A Minibinder Against Pseudomonas Cellulose Synthase

A surface that mixes acidic side chains with hydrocarbon poses an awkward chemical problem. Carboxylates give up their water reluctantly and need polar partners in return, while the greasy patches beside them need a close fit. Such was the site on this target, a cellulose synthase protein from Pseudomonas, possibly just one domain of it.

The target sequence: MQPSDDDDVDNLMRKFGARADRYREIEVARVFSETPAPAPAIPQPPAPTSVEPASPPLVPGDTGAPEKAAAPSLRTLLHDLARERQAQAAQHLQPTPAPQVTAQIIAIVSTRGGVGRSTLASLLAILLNSADTRAMVLELDPQNAQYQHLGTHPQVAGICQASLDRRSWRDLVQTGYANTRLLAFGESEPRQLHAFEHQLEGNPHWLAQHLGELALGEHDTLIIDTPAGSNVYQEQALRMANLIVAVVRPDAASHAALERLIASLEPHLNREKPAACWFVINGVDTAHALSVDITQILENQLKTQLLGTVIWDETIAAALAYECNPFEQSADSPGCQDILAIADKLYDQLESPLA

The starting binder, 89 residues long: MFTVEDLLDFLKEHEDDLKGLFTRELREAYDEHRHTGHFSNRLLRRLIHRAILFIQMRGSNRKDRFFDSEEARELIEALDRLRRELREE

Co-folded model of the target and the binder:
Amino acid sequence: MQPSDDDDVDNLMRKFGARADRYREIEVARVFSETPAPAPAIPQPPAPTSVEPASPPLVPGDTGAPEKAAAPSLRTLLHDLARERQAQAAQHLQPTPAPQVTAQIIAIVSTRGGVGRSTLASLLAILLNSADTRAMVLELDPQNAQYQHLGTHPQVAGICQASLDRRSWRDLVQTGYANTRLLAFGESEPRQLHAFEHQLEGNPHWLAQHLGELALGEHDTLIIDTPAGSNVYQEQALRMANLIVAVVRPDAASHAALERLIASLEPHLNREKPAACWFVINGVDTAHALSVDITQILENQLKTQLLGTVIWDETIAAALAYECNPFEQSADSPGCQDILAIADKLYDQLESPLA
Amino acid sequence: MFTVEDLLDFLKEHEDDLKGLFTRELREAYDEHRHTGHFSNRLLRRLIHRAILFIQMRGSNRKDRFFDSEEARELIEALDRLRRELREE
Repeated sequence: MQPSDDDDVDNLMRKFGARADRYREIEVARVFSETPAPAPAIPQPPAPTSVEPASPPLVPGDTGAPEKAAAPSLRTLLHDLARERQAQAAQHLQPTPAPQVTAQIIAIVSTRGGVGRSTLASLLAILLNSADTRAMVLELDPQNAQYQHLGTHPQVAGICQASLDRRSWRDLVQTGYANTRLLAFGESEPRQLHAFEHQLEGNPHWLAQHLGELALGEHDTLIIDTPAGSNVYQEQALRMANLIVAVVRPDAASHAALERLIASLEPHLNREKPAACWFVINGVDTAHALSVDITQILENQLKTQLLGTVIWDETIAAALAYECNPFEQSADSPGCQDILAIADKLYDQLESPLA
Repeated sequence: MFTVEDLLDFLKEHEDDLKGLFTRELREAYDEHRHTGHFSNRLLRRLIHRAILFIQMRGSNRKDRFFDSEEARELIEALDRLRRELREE
């Protein structure tokens, strides 16, 4: 029935052939025996270090911070030069307040690729989308995959090209399943991508400025899909987010990276307007004891920071392949039910007073 | 004026399809209270959210011409107004 066993070629073609997307999800998380990361009790980072203009200046300073003696030294000079450079950089960051964005902003982040982050971002946006929480997905991910998840059309021009051309994002908004809006990344060539990332690196307020131009209001909810790992896109999203949803798979690689992910989030949990941080364990494979065991380890580590777990569900994987919204087809499936429960918890957070 | 009774009538009319959008917990709470009529404001707000979501999904999917109509948009606005009133306790 299957292709002939002309060994390497036919077997490879069968593996890559029909239903490859189905088989991909099944091979998750085979072996894990390793130690859990520290608990997700997220310590508060200190307030931003004010780099003291330590040379108490000829200018009368206040008597506050103790410091080095008044005599200059090479170490003091090097500190002063570093401080001047930091102050110059900080002038682009701090002296001018970012435009106020009153929308709820949810950053979706992950430790690694292949954890289902974009799927969760799109489905949560669909489920949160209502008259008083009008949802939009912002795709800050060069993979440019969100149009598939939201049932829109691929576009050459997305936020990457528009930003490089200094064009407004307003005309880029597409509407997908359940009237959920998408600002897609769009296609990018490597040189365009490099220029775009340089633009983001040079302006920590880049995202705030663009969002300020979109006229988002208090009844809008922006869900930002970011690439896995530490990158400029994630940094931009995290600066804006009032809610962070971190996606973790119950496998050894995701568990091993958990501590690093939490460390990268810590500055945003202890800033003046701290973000709330929640975790989702995605893709629990109940057919594999190791996946279940790692899930339990993660549940014990994450405790009150755990928003929910999502069982691996063929209905969700099949919906992408068949280009449909799984909640319009088979919302009763176990994975869909898990995501509904997570969306309810997020909705409760969005309804809470912002005071 | 759109009332809680109007909401419950809408939910009953579309019950088979709407319950697909309920978690098990929401489904059990709805089933337990729909015969007594004693819904908490929190439960009613959750049911309104599901009703709005249902209307939006049907309109974008074009399964039913009513849900893609001006009357459906007016229904969403009425549902949202009712939800805000229930929030003001």

All the structures and binding outcomes here were computational predictions, not experimental measurements.

The binder's third helix supplied most of the starting interface. Its Arg42, Arg46 and Arg50 faced the target's Asp344 and Asp348, while its Leu53 and Met57 lay against target residues Leu127 and Phe327, respectively. Each mutant was made from the best design so far, the baseline, and compared with it. Changes always came in groups, so the effect of any single one could only be inferred.

The first mutant, Arg42→His + Arg46→Gln + Leu53→Gly, was far inferior by the score. No reliable bound arrangement emerged. In the baseline, both arginines had formed salt bridges with the target's Asp348, Arg46 had also paired with its Asp344, and Leu53 had covered its Leu127. Histidine and glutamine offer little or no charge, and glycine both removes a side chain and loosens a helix, so each change could have contributed.

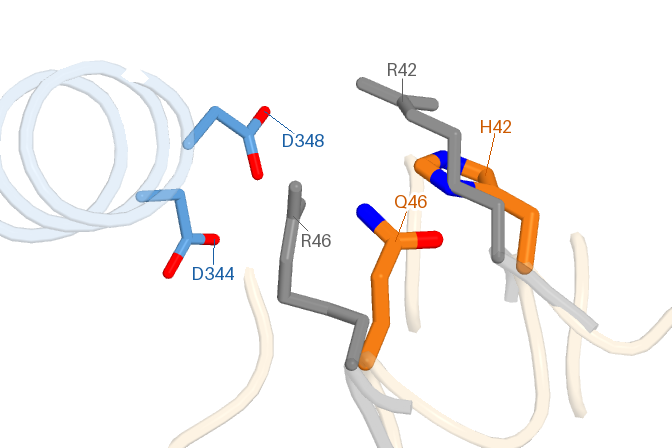
Arg46→Gln and Arg42→His near the target's Asp344 and Asp348, with old side chains in gray, new ones in orange and target residues in blue. These views use one predicted model apiece and draw its polar contacts as dashes; some don't hold up in repeat predictions, and the text doesn't count them.

Lys19→Leu + Leu21→Ile + Arg46→Asn brought a large predicted loss. The binder moved, and its Leu19 and Ile21 only grazed the region around the target's Phe327. Asn46 still touched the target's Asp344, but being short and neutral, it could not replace the arginine's salt bridges. That missing charge seemed the likeliest cause, and the starting design remained the baseline.

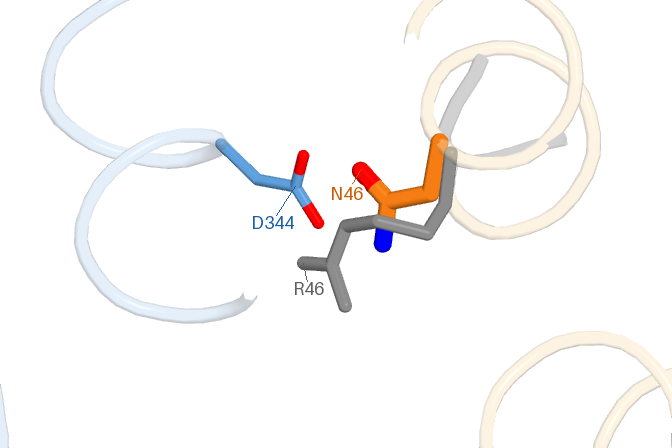
Arg46→Asn beside the target's Asp344, with the old binder laid onto the new pose.

With Gly20→Pro + Leu53→Val + Met57→Ile, the modelled interaction got stronger. Gly20 had merely brushed the target, whereas Pro20 rested on its Asp332 and made a backbone hydrogen bond to its Gln337. The binder's Val53 still covered the target's Leu127, and Ile57 traded the target's Ala178 for Ile126 while keeping Phe327 and Glu328. In the adjusted pose, binder Leu21 also reached target Ala331, and binder Arg46 reached target Tyr347. A rigid proline and compact, branched side chains may have fitted more snugly. All three changes entered the baseline.

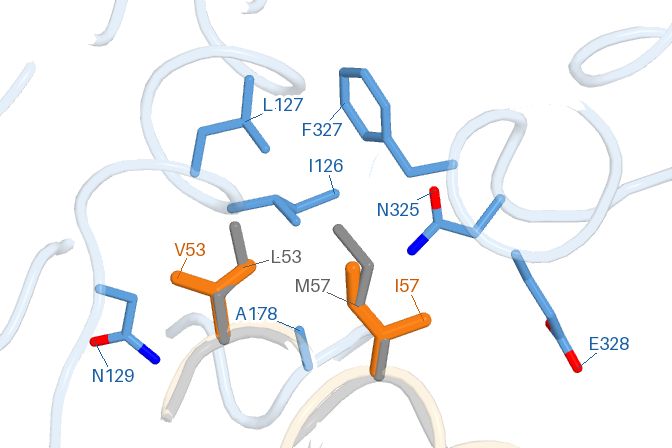
Met57→Ile and Leu53→Val near the target's Ile126, Leu127 and Phe327, with the old binder laid onto the new pose.

Leu21→Tyr + Ser60→Ala + Arg83→Glu weakened the modelled interaction. Tyr21 exchanged packing against the target's Phe327 for a hydrogen bond to that residue's backbone. Ala60 lacked the hydroxyl of serine and lost the bond to the backbone of the target's Ala178. Arg83 had bridged the target's Asp132 and Glu351, but Glu83 put a negative charge beside Glu351, a plausible source of repulsion.

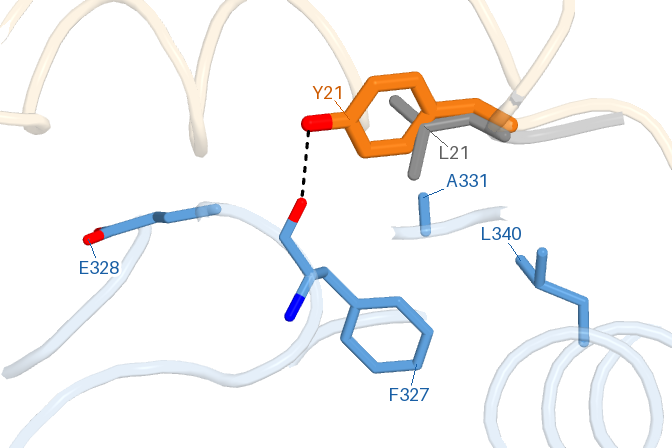
Leu21→Tyr among the target's Phe327, Glu328, Ala331 and Leu340.

A predicted loss followed Thr23→Met + Ala29→Thr + Leu43→Phe. Thr23 had done double duty, packing against the target's Leu340 and Ala341 while hydrogen bonding to its Asp344. Methionine, with no hydroxyl, gave up that bond and the Leu340 contact. Binder position 43 also lost touch with the target's Phe32, while position 29 stayed clear of the target.

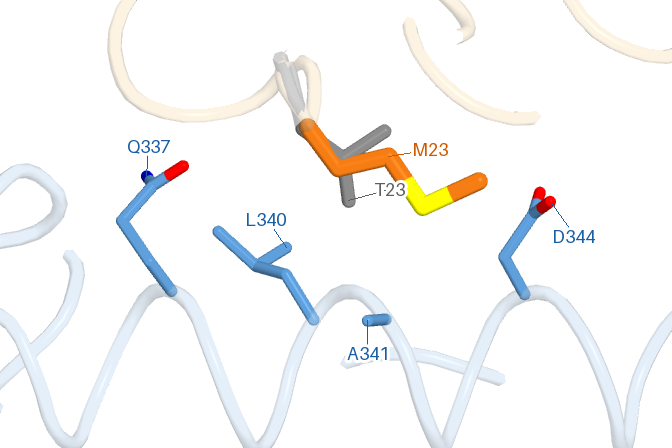
Thr23→Met near the target's Leu340, Ala341 and Asp344.

The mutant Glu28→Arg + Gln56→Ala + Arg83→Tyr was inferior by the score. Binder position 28 made no lasting contact in either form. Ala56 still touched the target's Ala178 but lost glutamine's bond to the backbone of target Asn129. Tyr83 hydrogen bonded to the target's Tyr347 and Glu351, yet a neutral ring may have been a poor substitute for a cation between carboxylates.

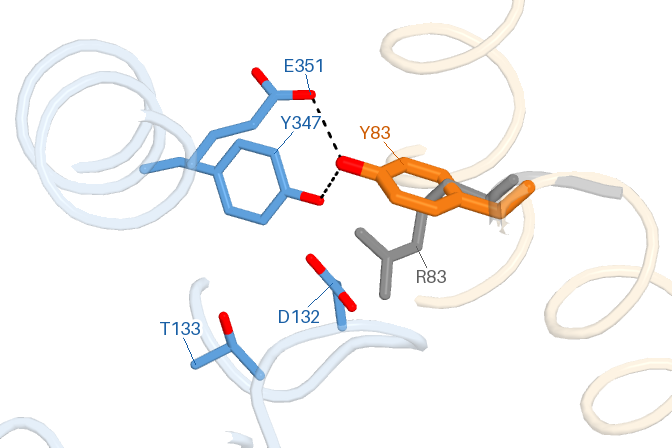
Arg83→Tyr beside the target's Asp132, Tyr347 and Glu351.

For Leu11→Ile + Glu25→Gln + Arg84→Glu, the modelled interaction got weaker. There were new contacts, from binder Ile11 to target Met13 and from binder Gln25 to target Asp344. However, Glu84 turned a salt bridge with the target's Asp132 into a meeting of like charges, and the binder's Thr23 slipped off the target's Leu340 and Ala341. Those costs apparently outweighed the additions.

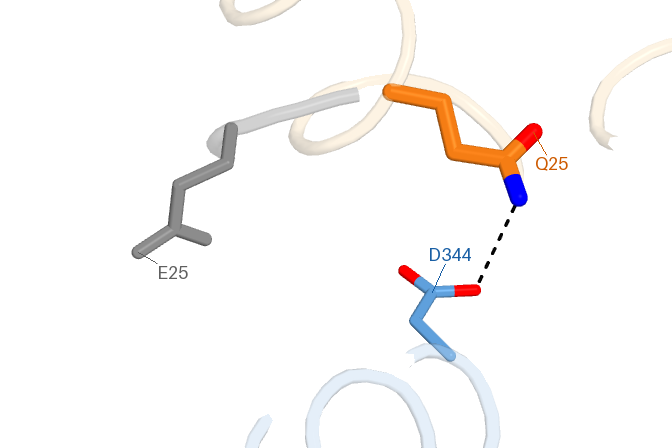
Glu25→Gln beside the target's Asp344, with the old binder laid onto the new pose.

Thr23→Gln + Arg24→Asn + Arg42→Met gave a predicted loss. Gln23 kept threonine's partners, and binder position 24 was marginal before and after, so neither offered an obvious explanation. Met42 lost the arginine's contact with the target's Phe32, and the backbone bond from binder Phe22 to target Gln337 disappeared. Either might have mattered.

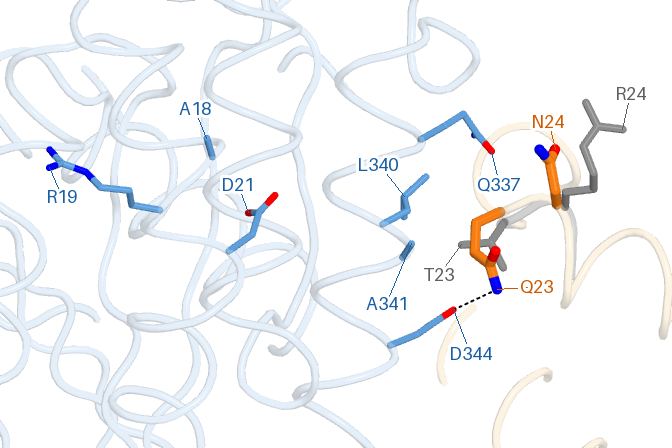
Thr23→Gln and Arg24→Asn near the target's Gln337, Leu340, Ala341 and Asp344.

Arg24→Asn + His49→Ser + Ile52→Thr made the modelled interaction much weaker. Asn24 again stayed peripheral. His49 had lain against the target's Leu128 and Tyr347 and bonded to the backbone of its Leu127, and of those partners the small serine kept only Tyr347. Ser49 and Thr52 found new hydrogen bonds, to the target's Ser130 and Ala131 respectively, but binder residues 20, 21 and 57 lost packing. The new bonds probably could not make up for the poorer fit.

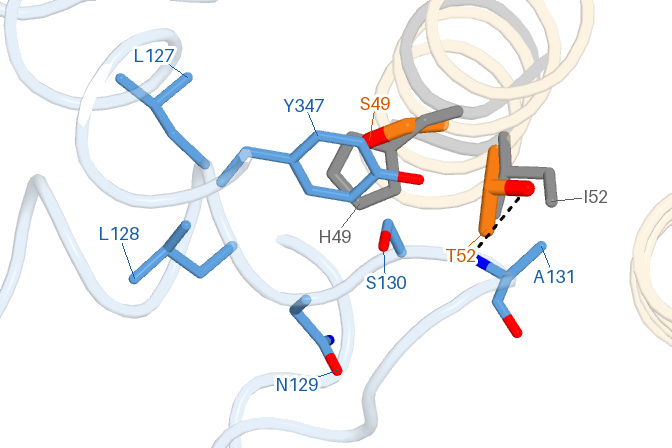
His49→Ser and Ile52→Thr along the target's Leu127 to Ala131 and near its Tyr347.

The predicted loss was large for Thr23→Arg + Arg42→Lys + Asn61→Ala. No dependable pose was found, so the new contacts were unknown. Previously, Thr23 had sat against the target's Leu340 and Ala341, Arg42 against its Phe32, and Asn61 had bonded to its Glu328. A long, charged arginine in threonine's small space was one suspect.

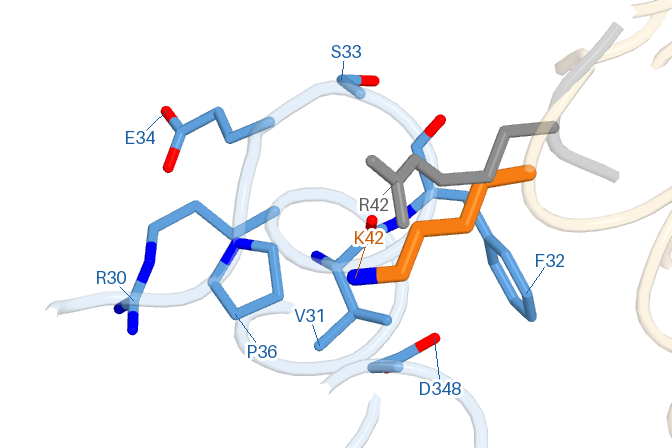
Arg42→Lys near the target's Phe32 and Asp348, with the mutant laid onto the earlier design's pose.

Arg50→Ile + Val53→Phe + Arg84→Lys proved far inferior by the score. Ile50 abandoned the salt bridge to the target's Asp344, and Lys84 scarcely reached its Asp132. Phe53 spread over the target's Ile126, Leu127 and Phe327, but the binder's Ile57 lost Ile126, suggesting that the ring displaced a neighbour rather than filling empty space.

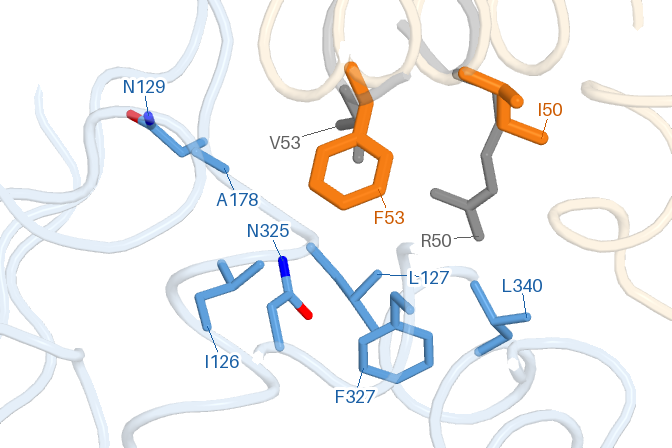
Val53→Phe and Arg50→Ile near the target's Ile126, Leu127, Phe327 and Leu340.

Asn61→Ala + Phe66→Leu + Glu74→Arg produced a predicted gain. The changed residues did not explain it directly: Ala61 stayed against the target's Glu328 but lost its hydrogen bond, and binder positions 66 and 74 had no persistent target contact. The binder did resettle, giving up some contacts while its His49, Gln56 and Ile57 gained the target's Ser130, Asn179 and Ala178, respectively. Replacing an acid with a base may also have suited this acidic target. This mutant became the baseline, showing that Ala61 was tolerable despite its part in an earlier loss.

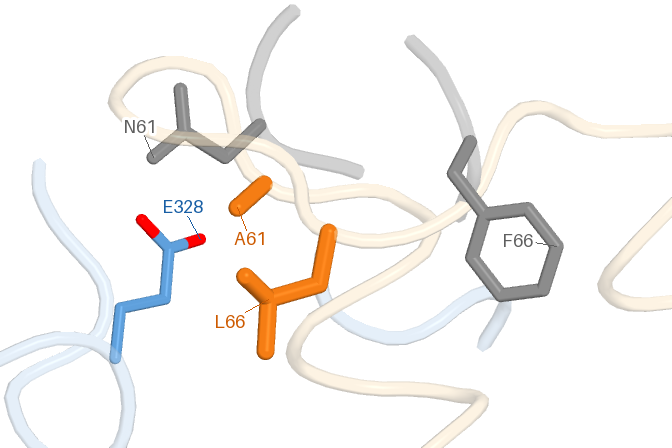
Asn61→Ala and Phe66→Leu, with the target's Glu328.

With Thr23→Arg + Arg65→Lys + Leu75→Ile, the modelled interaction got far weaker. Binder positions 65 and 75 remained off the interface. Arg23 lost threonine's hold on the target's Leu340, Ala341 and Asp344 and only skimmed its Gln337, while binder His49 let go of target Ser130. Arginine at 23 had now accompanied two large losses, suggesting that a nearby acid could not compensate for an ill-fitting shape.

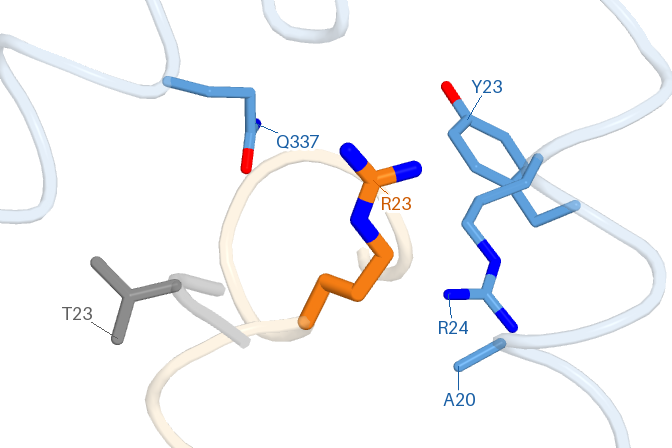
Thr23→Arg near the target's Gln337, with the old binder laid onto the new pose.

Ala29→Leu + Ile55→Leu + Gln56→Asn left the predicted binding about the same. Neither new leucine engaged the target. Asn56 preserved glutamine's contacts with the target's Ala178 and Asn179 and added a bond to the backbone of its Asn129, so either amide seemed to serve. The baseline was kept.

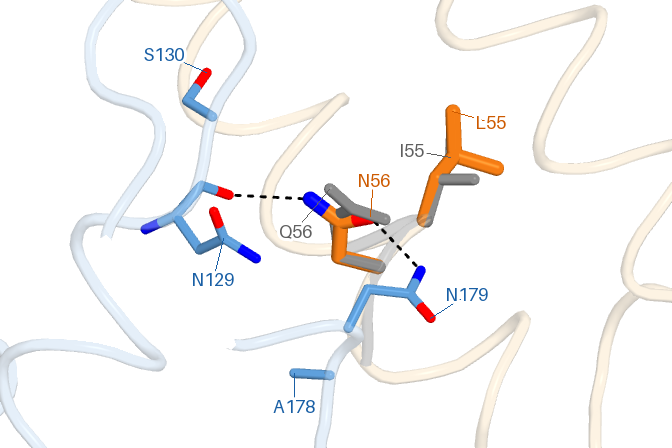
Gln56→Asn and Ile55→Leu near the target's Asn129, Ala178 and Asn179.

The best design therefore carried Gly20→Pro + Leu53→Val + Met57→Ile + Asn61→Ala + Phe66→Leu + Glu74→Arg. It was far superior to the start by the score, and its interface was predicted with confidence.

The final sequence: MFTVEDLLDFLKEHEDDLKPLFTRELREAYDEHRHTGHFSNRLLRRLIHRAIVFIQIRGSARKDRLFDSEEARRLIEALDRLRRELREE

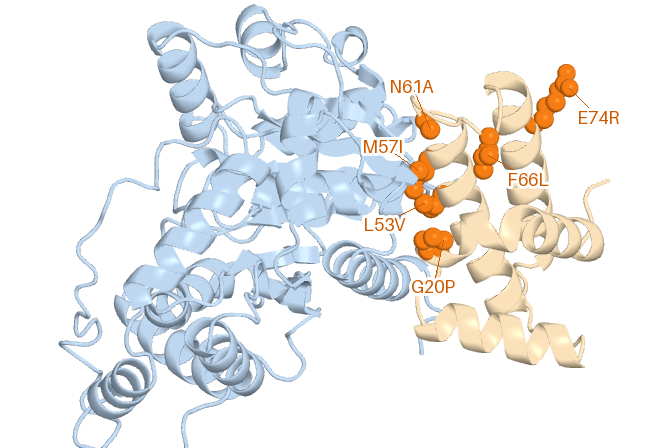
The final complex, with the target in pale blue, the binder in pale orange and side chains that differ from the start as orange spheres.

What, then, did this target want? The predictions favored compact aliphatic side chains at binder positions 53 and 57, over the target's Leu127, Ile126 and Phe327, with arginines at 46 and 50 to meet its Asp348 and Asp344. They favored keeping binder His49 against the target's Leu128, Ser130 and Tyr347, and an amide at 56 and serine at 60 near its Ala178. Further along the site, they favored binder Pro20 by the target's Gln337 and a small, hydroxyl-bearing Thr23 where its Leu340 and Ala341 adjoin Asp344.

Although no change was tested alone, the predictions argued against acids at binder positions 83 and 84, near the target's Asp132 and Glu351, against neutral residues at 46 and 50, against long side chains at 23, and against glycine or a bulky ring at 53. Extra hydrogen bonds did not yield a predicted gain when they came at the expense of charge pairing or close packing.